## Starting design

The target was a chromosomal replication initiator DnaA C-terminal domain-containing protein from a Pseudonocardiales bacterium.

Target sequence: MSNSSSPYAPRRRLRSSLRQIQELVADYYALGPGELLGRSRTRELSAARHLAIYLAHEITGASLRALGEAFQRDHTTVLYALRRVSADLGRDPCAVAALETLRRQLETAQQPSEENQLVQLHPMEGGS

Starting 63-residue minibinder: PLHVSEDDFRAMAALVGESDARRILRPHAEMVAEGEDEDDIRPFEQFVRDLVREGRELMRARQ

Backbone model:
């Protein structure tokens, strides 16, 4: 059995990817440090957490338990979040738009070779 | 409030495992006891019903 001799170190990349997604979503919703992982349950904060979990699962394919560890939640709470967002995407255009925006921002952040000229020289702020 | 029969529980357990089925069902009692808004409770109850239905489908597909 290969002892994690895959070309990558998946557990380290997974943790780094999950943290990147958490930071991206926190920035999108203008959340303070640690609010995404905290215990506060306002309706807006719960929705942001559910969407962050959904995006993390979509991008990384991480198990429910790995997502639970990353989001400091029970893995069955992660399962609920995934199902709840899937249902919301079928009927809430704001949820769809937020997810699409976050997907694009994450893809741009994960492909630095294409951003070397688009971002740094534009005077308008709308950089990606 | 949501009532999960023994057969419903077995269907959930076939899909997600017995321990996780119990973990899923516990929050409902807490939501009700804490008087959470029906608009927050109802999506959770639908989630449970969906798991029961999917578990029953899984069990029927086997035999």
């Amino acid at each position: 059995m290969s002892n994690s001799s895959s070309p990558y170190a998946p557990r380290r990349r997974l943790r780094s990817s999950l943290r990147q997604i958490q930071e991206l979503v926190a920035d999108y919703y203008a959340l303070g440090p640690g609010e995404l992982l905290g215990r506060s349950r306002t309706r807006e904060l719960s929705a942001a957490r559910h969407l962050a979990i959904y995006l993390a699962h979509e991008i990384t394919g991480a198990s429910l338990r790995a997502l639970g560890e990353a989001f400091q939640r029970d893995h069955t709470t992660v399962l609920y979040a995934l199902r709840r967002v899937s249902a919301d995407l079928g009927r809430d255009p704001c949820a769809v738009a937020a997810l699409e925006t976050l997907r694009r921002q994450l893809e741009t952040a994960q492909q630095p070779s294409e951003e070397n000229q688009l971002v740094q020289l534009h005077p308008m702020e709308g950089g990606s | 409030p949501l009532h999960v029969s023994e057969d419903d529980f077995r269907a959930m357990a076939a899909l997600v495992g017995e321990s996780d089925a119990r973990r899923i069902l516990r929050p409902h009692a807490e939501m009700v006891a804490e008087g959470e808004d029906e608009d927050d409770i109802r999506p959770f109850e639908q989630f449970v019903r969906d798991l029961v239905r999917e578990g029953r489908e899984l069990m029927r597909a086997r035999q």

Nothing was measured experimentally; all structures and binding effects were computational predictions.

From binder helix 2, D20 hydrogen-bonded to target H75, R23 paired with D74, and I24 rested on T76. Binder E36, D37 and D40 formed salt bridges with target R41 or R43. From helix 3, P43, F44 and F47 covered target L79, Y80, R83 and R84, while E54 paired with R83.

## Step 1: P43G

The predicted outcome of P43G was a loss of binding. In helix 3, proline had rested against target R84, whereas glycine only grazed Y80 and R84. The lost packing probably outweighed a new contact between binder E36 and target R41.

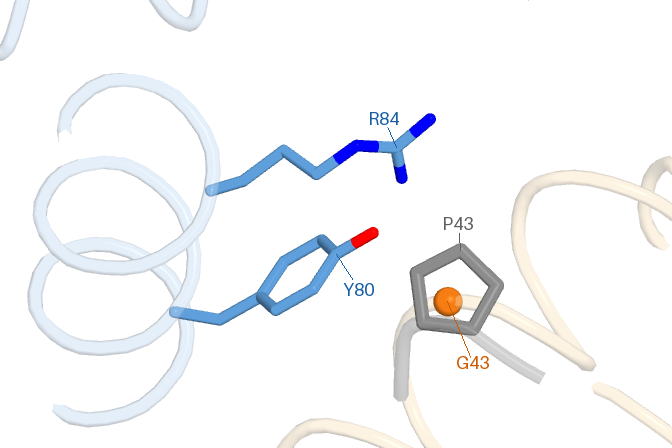
P43G beside target Y80 and R84, with the old side chain gray, the new one orange and target residues blue. Throughout, dashed lines are the polar contacts of just the one model drawn; the description keeps to bonds found in a majority of the models.

## Step 2: P27N+P43G+F44Y+Q46R

Predicted binding by the P27N+P43G+F44Y+Q46R variant surpassed that of the parent sequence. Binder Y44 kept the aromatic contact with target Y80, N27 made no lasting contact, and G43 again gave up packing on R84. Binder R46 brought positive charge near target R91. These contacts did not explain the gain, and P43G alone had hurt. All four swaps were carried forward.

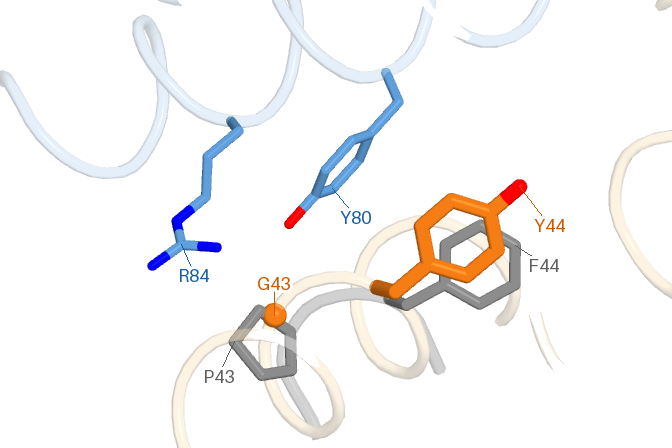
P43G and F44Y near target Y80 and R84.

## Step 3: D20G+R23D+D37R+Y44F

Swapped into the parent sequence, D20G+R23D+D37R+Y44F greatly impaired predicted binding, leaving no reliable pose. Glycine removed the side chain that bonded to target H75, and the charge reversals hit residues that had paired with target D74 and R43. Repulsion was plausible, but no swap was isolated.

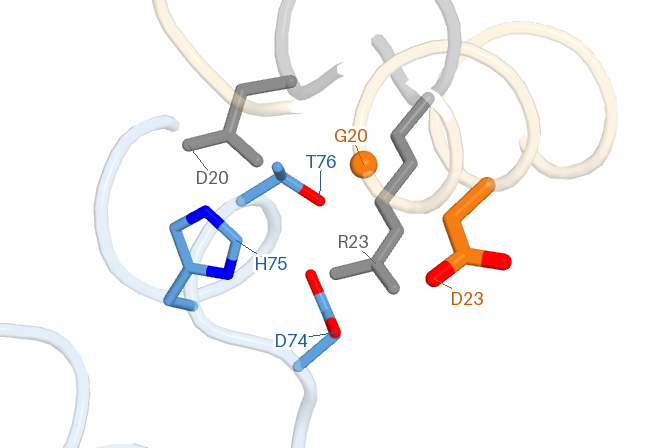
R23D and D20G near target D74, H75 and T76.

## Step 4: R23F+D40E

Under R23F+D40E, modelled binding was better. Binder F23 lay against target D74, replacing arginine's salt bridge and its contact with T76. In helix 3, D40 had by now paired with target R84, and the longer E40 kept that bridge. Neither swap could be credited separately, and both entered the parent sequence.

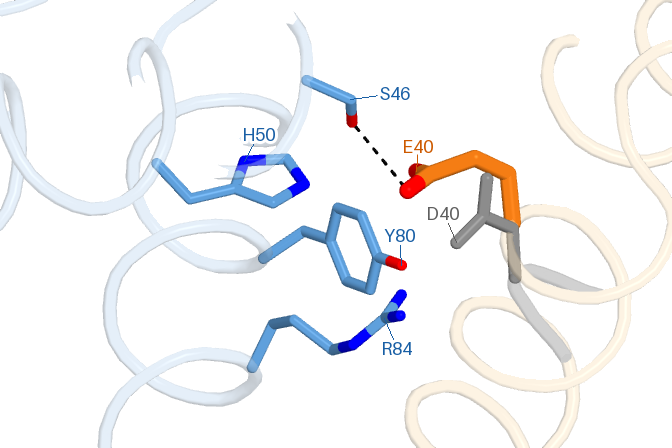
D40E among target S46, H50, Y80 and R84.

## Step 5: F47M

Carrying F47M, the binder was predicted to bind far less well than the parent sequence. Methionine touched the same target residues, L79, Y80 and R83. A flat, rigid ring presumably filled this patch better than a flexible chain.

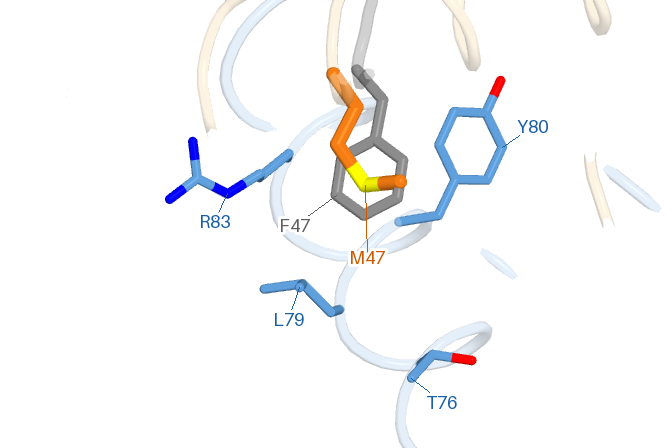
F47M beside target T76, L79, Y80 and R83.

## Step 6: E40Q+Y44F

With E40Q+Y44F, engagement with the target was expected to be impaired. Neutral Q40 lost the salt bridge to target R84, while F44 still lay on Y80. The missing charge was the likelier cause, although the tyrosine hydroxyl went too.

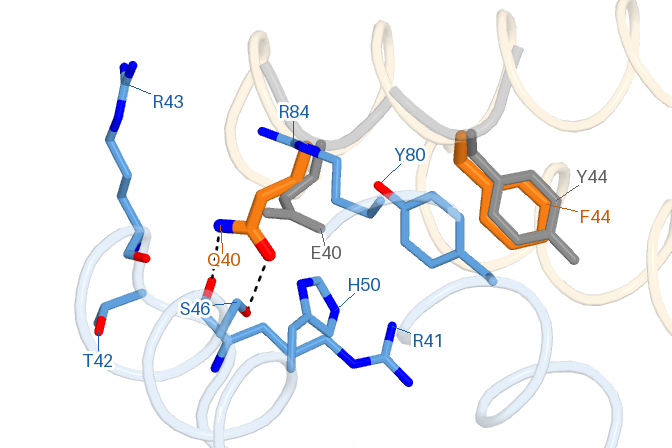
E40Q and Y44F near target R43, S46, H50, Y80 and R84.

## Step 7: E40R

The computed outcome of E40R was a large loss of binding, with no dependable pose. A positive side chain replaced the partner of target R84 and was probably repelled by this arginine-rich surface.

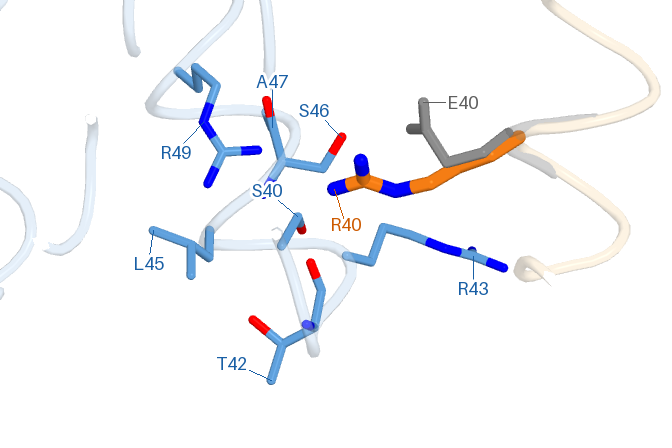
E40R, laid onto the earlier design's pose, near target R43, S46 and R49.

## Step 8: E40P

Predicted binding by the E40P variant trailed that of the parent sequence. Proline could not pair with target R84 and only brushed Y80, again suggesting that this position needed an acid.

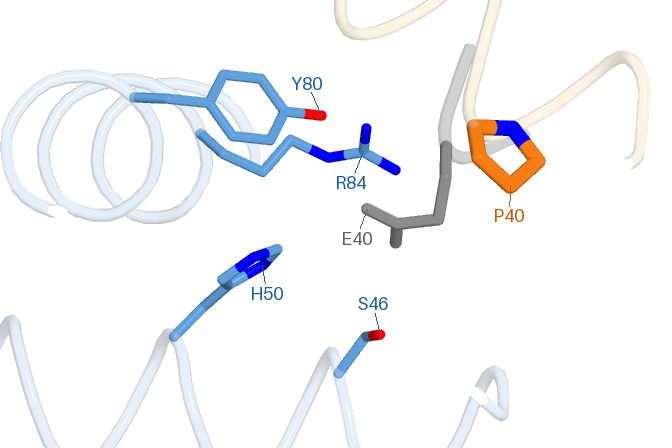
E40P near target S46, H50, Y80 and R84.

## Step 9: D20N+E54D

Introduced into the parent sequence, D20N+E54D impaired modelled binding. Binder N20 kept the hydrogen bond to target H75 and the contact with T76, but no longer packed against H75. The shorter D54 still paired with R83. Either the lost charge or the shorter reach could have mattered.

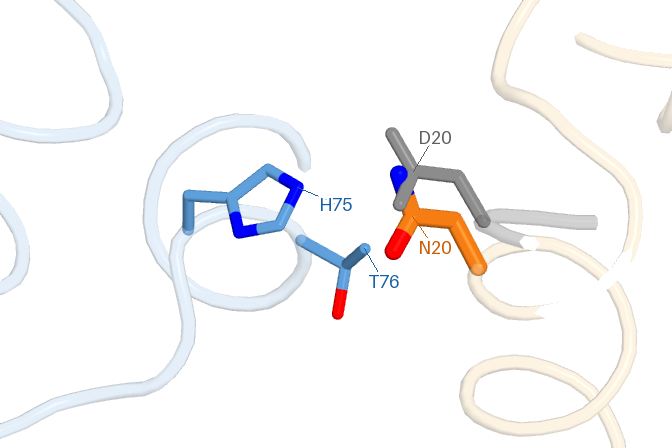
D20N beside target H75 and T76.

## Step 10: I24V+E40D

Under I24V+E40D, predicted binding was worse. Binder V24 still met target T76, D40 still paired with R84, and E30 gained a salt bridge to R41. The contacts offered no clear explanation, though both side chains were smaller and may have fitted less closely.

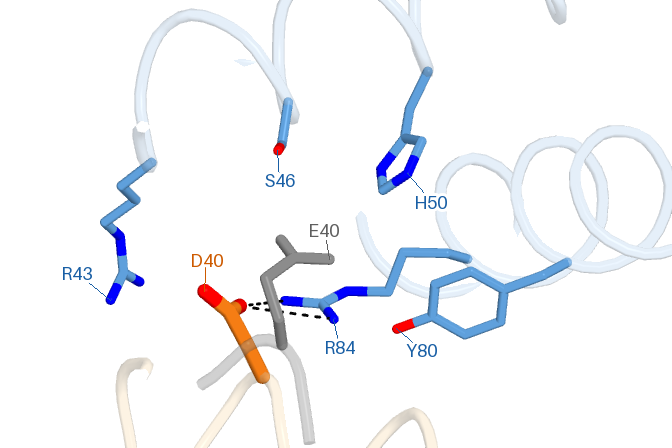
E40D among target R43, S46, H50, Y80 and R84.

## Step 11: E36G

Carrying E36G, the binder improved on the parent sequence in predicted binding. By this stage loop residue 36 had no lasting target contact, and glycine added none. Its neighbour D37, however, gained packing against target R43, perhaps because glycine let the loop settle closer. The swap was kept.

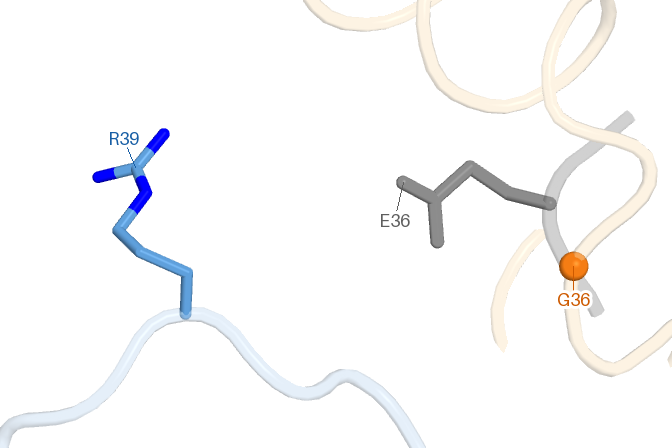
E36G near target R39.

## Step 12: D37Y+Y44V

With D37Y+Y44V, target engagement was expected to be severely impaired, and no convincing pose emerged. The swaps removed both the acid paired with target R43 and the ring lying on Y80. Either loss might have been decisive.

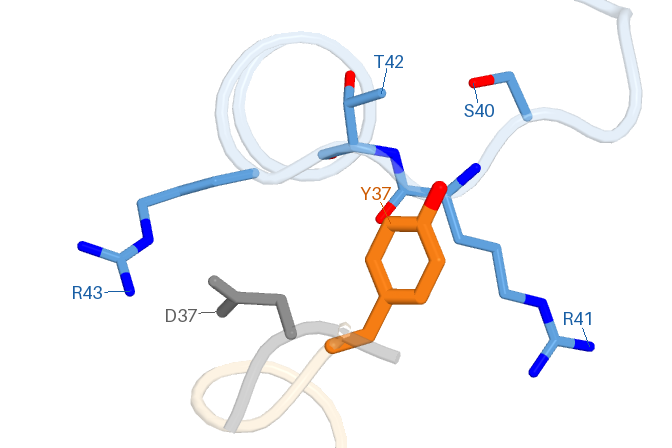
D37Y, laid onto the earlier design's pose, near target R41, T42 and R43.

## Step 13: D20Q+D37E

The predicted outcome of D20Q+D37E was a steep loss of binding. Binder Q20 touched target H75 and T76 but lost the hydrogen bond. E37 bonded to the backbone of target R43 instead of forming a salt bridge, and binder E40 lost its hydrogen bond to Y80. The longer side chains apparently misplaced their polar ends.

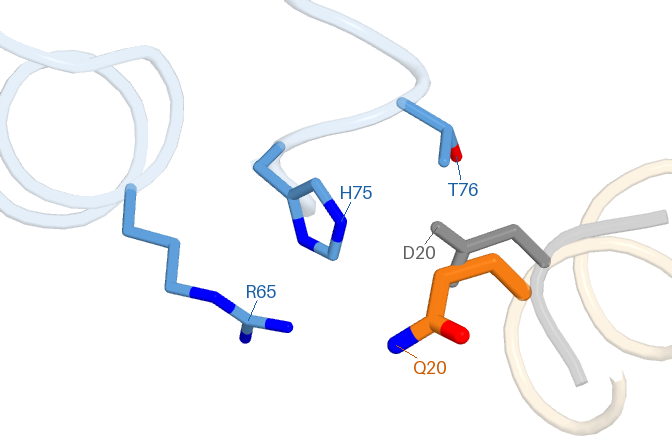
D20Q near target R65, H75 and T76.

## Step 14: E40D

Modelled binding by the E40D variant resembled that of the parent sequence, which was retained. Binder E40 had touched target S46, hydrogen-bonded to H50 and Y80, and paired with R84. Aspartate kept the Y80 and R84 interactions, so charge seemed more important than length. This pointed toward I24V in step 10 and R23F in step 4 as the influential swaps, although the backgrounds differed.

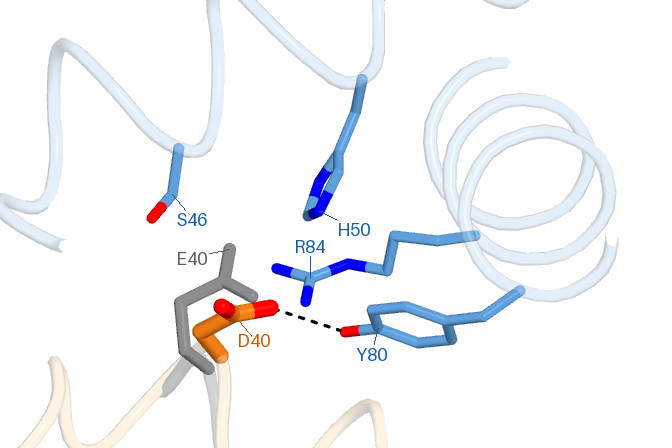
E40D beside target S46, H50, Y80 and R84.

## Step 15: E34Y+E40W

Swapped into the parent sequence, E34Y+E40W sharply reduced predicted binding. Binder Y34, in helix 2, lost the salt bridge to target R41. W40 spread across target R43, S46, A47, H50 and R84, but without glutamate's polar bonds. Broader packing apparently could not make up for the missing acids.

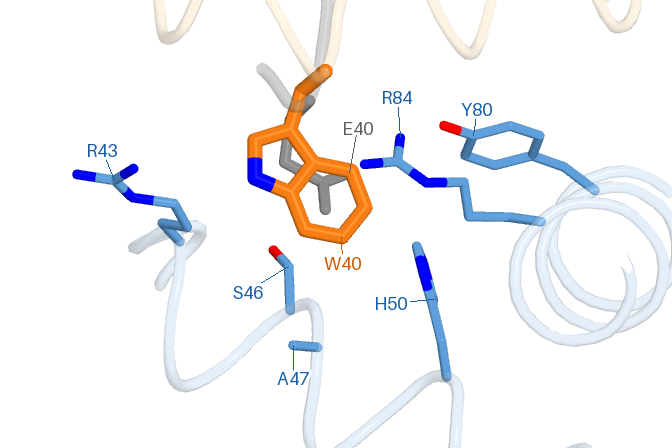
E40W among target R43, S46, A47, H50, Y80 and R84.

## Step 16: F23H+E40L+Y44W+L51R

Under F23H+E40L+Y44W+L51R, computed binding was far worse, with no trustworthy pose. The swaps altered the rings facing target D74 and Y80, removed the acid paired with R84, and added positive charge where leucine had grazed R83. Losing the acid fitted earlier results, but the effects could not be separated.

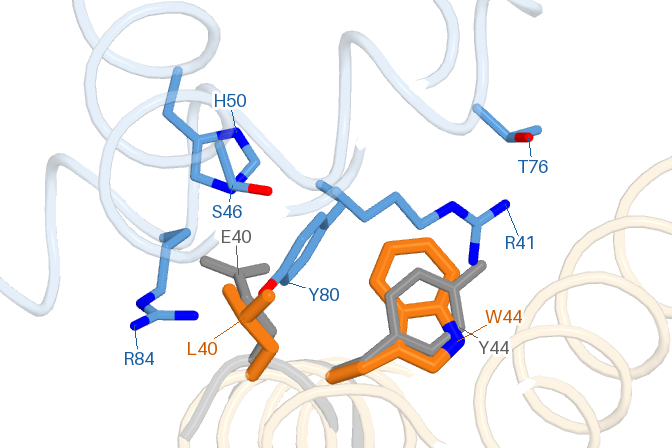
E40L and Y44W, laid onto the earlier design's pose, near target S46, H50, Y80 and R84.

## Step 17: D20T+E54D

Carrying D20T+E54D, the binder was predicted to bind much less well, and its pose was uncertain. Binder D20 had bonded to target H75, and E54 had paired with R83. Since E54D also featured in the milder loss of step 9, branched threonine probably suited position 20 less than asparagine did.

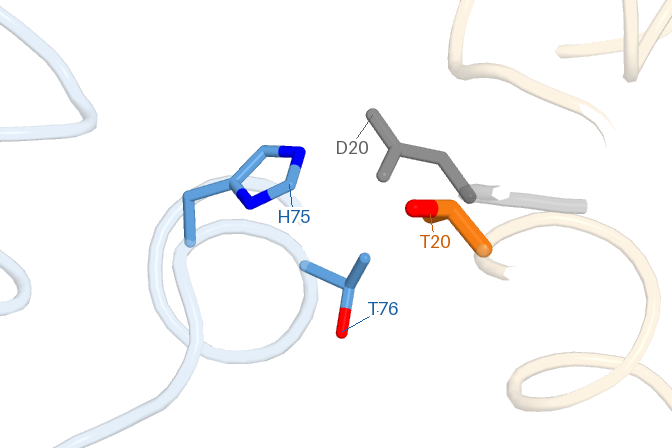
D20T beside target H75 and T76.

## Final design

The best design came from step 11 and carried R23F+P27N+E36G+D40E+P43G+F44Y+Q46R. Its predicted binding was far better than at the start, and its interface was modelled with confidence.

Final sequence: PLHVSEDDFRAMAALVGESDARFILRNHAEMVAEGGDEDEIRGYERFVRDLVREGRELMRARQ

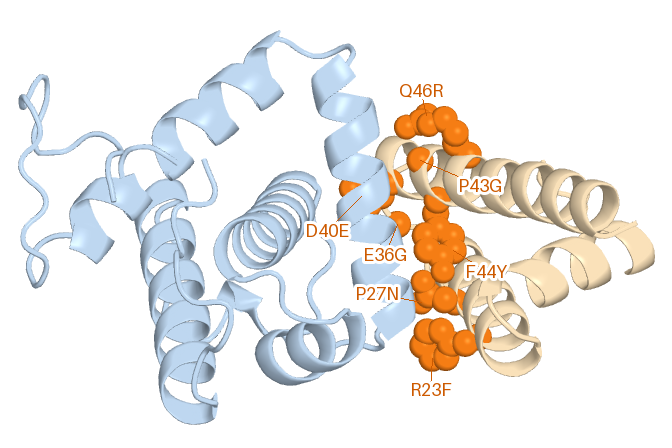
The final complex, with the target pale blue, the binder pale orange and side chains differing from the start as orange spheres.

## What the target wanted

The predictions favored acids facing the target's arginines. The evidence was clearest at binder position 40, where glutamate or aspartate paired with R84. Binder E34, D37, D39 and E54 met target R41, R43, R84 and R83 respectively, though none was tested alone.

They also favored close packing, above all phenylalanine at binder 47 against target L79, Y80 and R83. Swaps made in combination supported an aromatic at 44 on Y80, phenylalanine at 23 on D74, isoleucine at 24 on T76, and aspartate at 20 bonding to H75. Glycine at 36 helped, apparently through the loop.

The changes to avoid, by these predictions, were a neutral or positive residue at 40, methionine at 47, and glycine at 43 on its own. Every variant that replaced D20 or D37 also fared worse, even with similar side chains, though always alongside other swaps.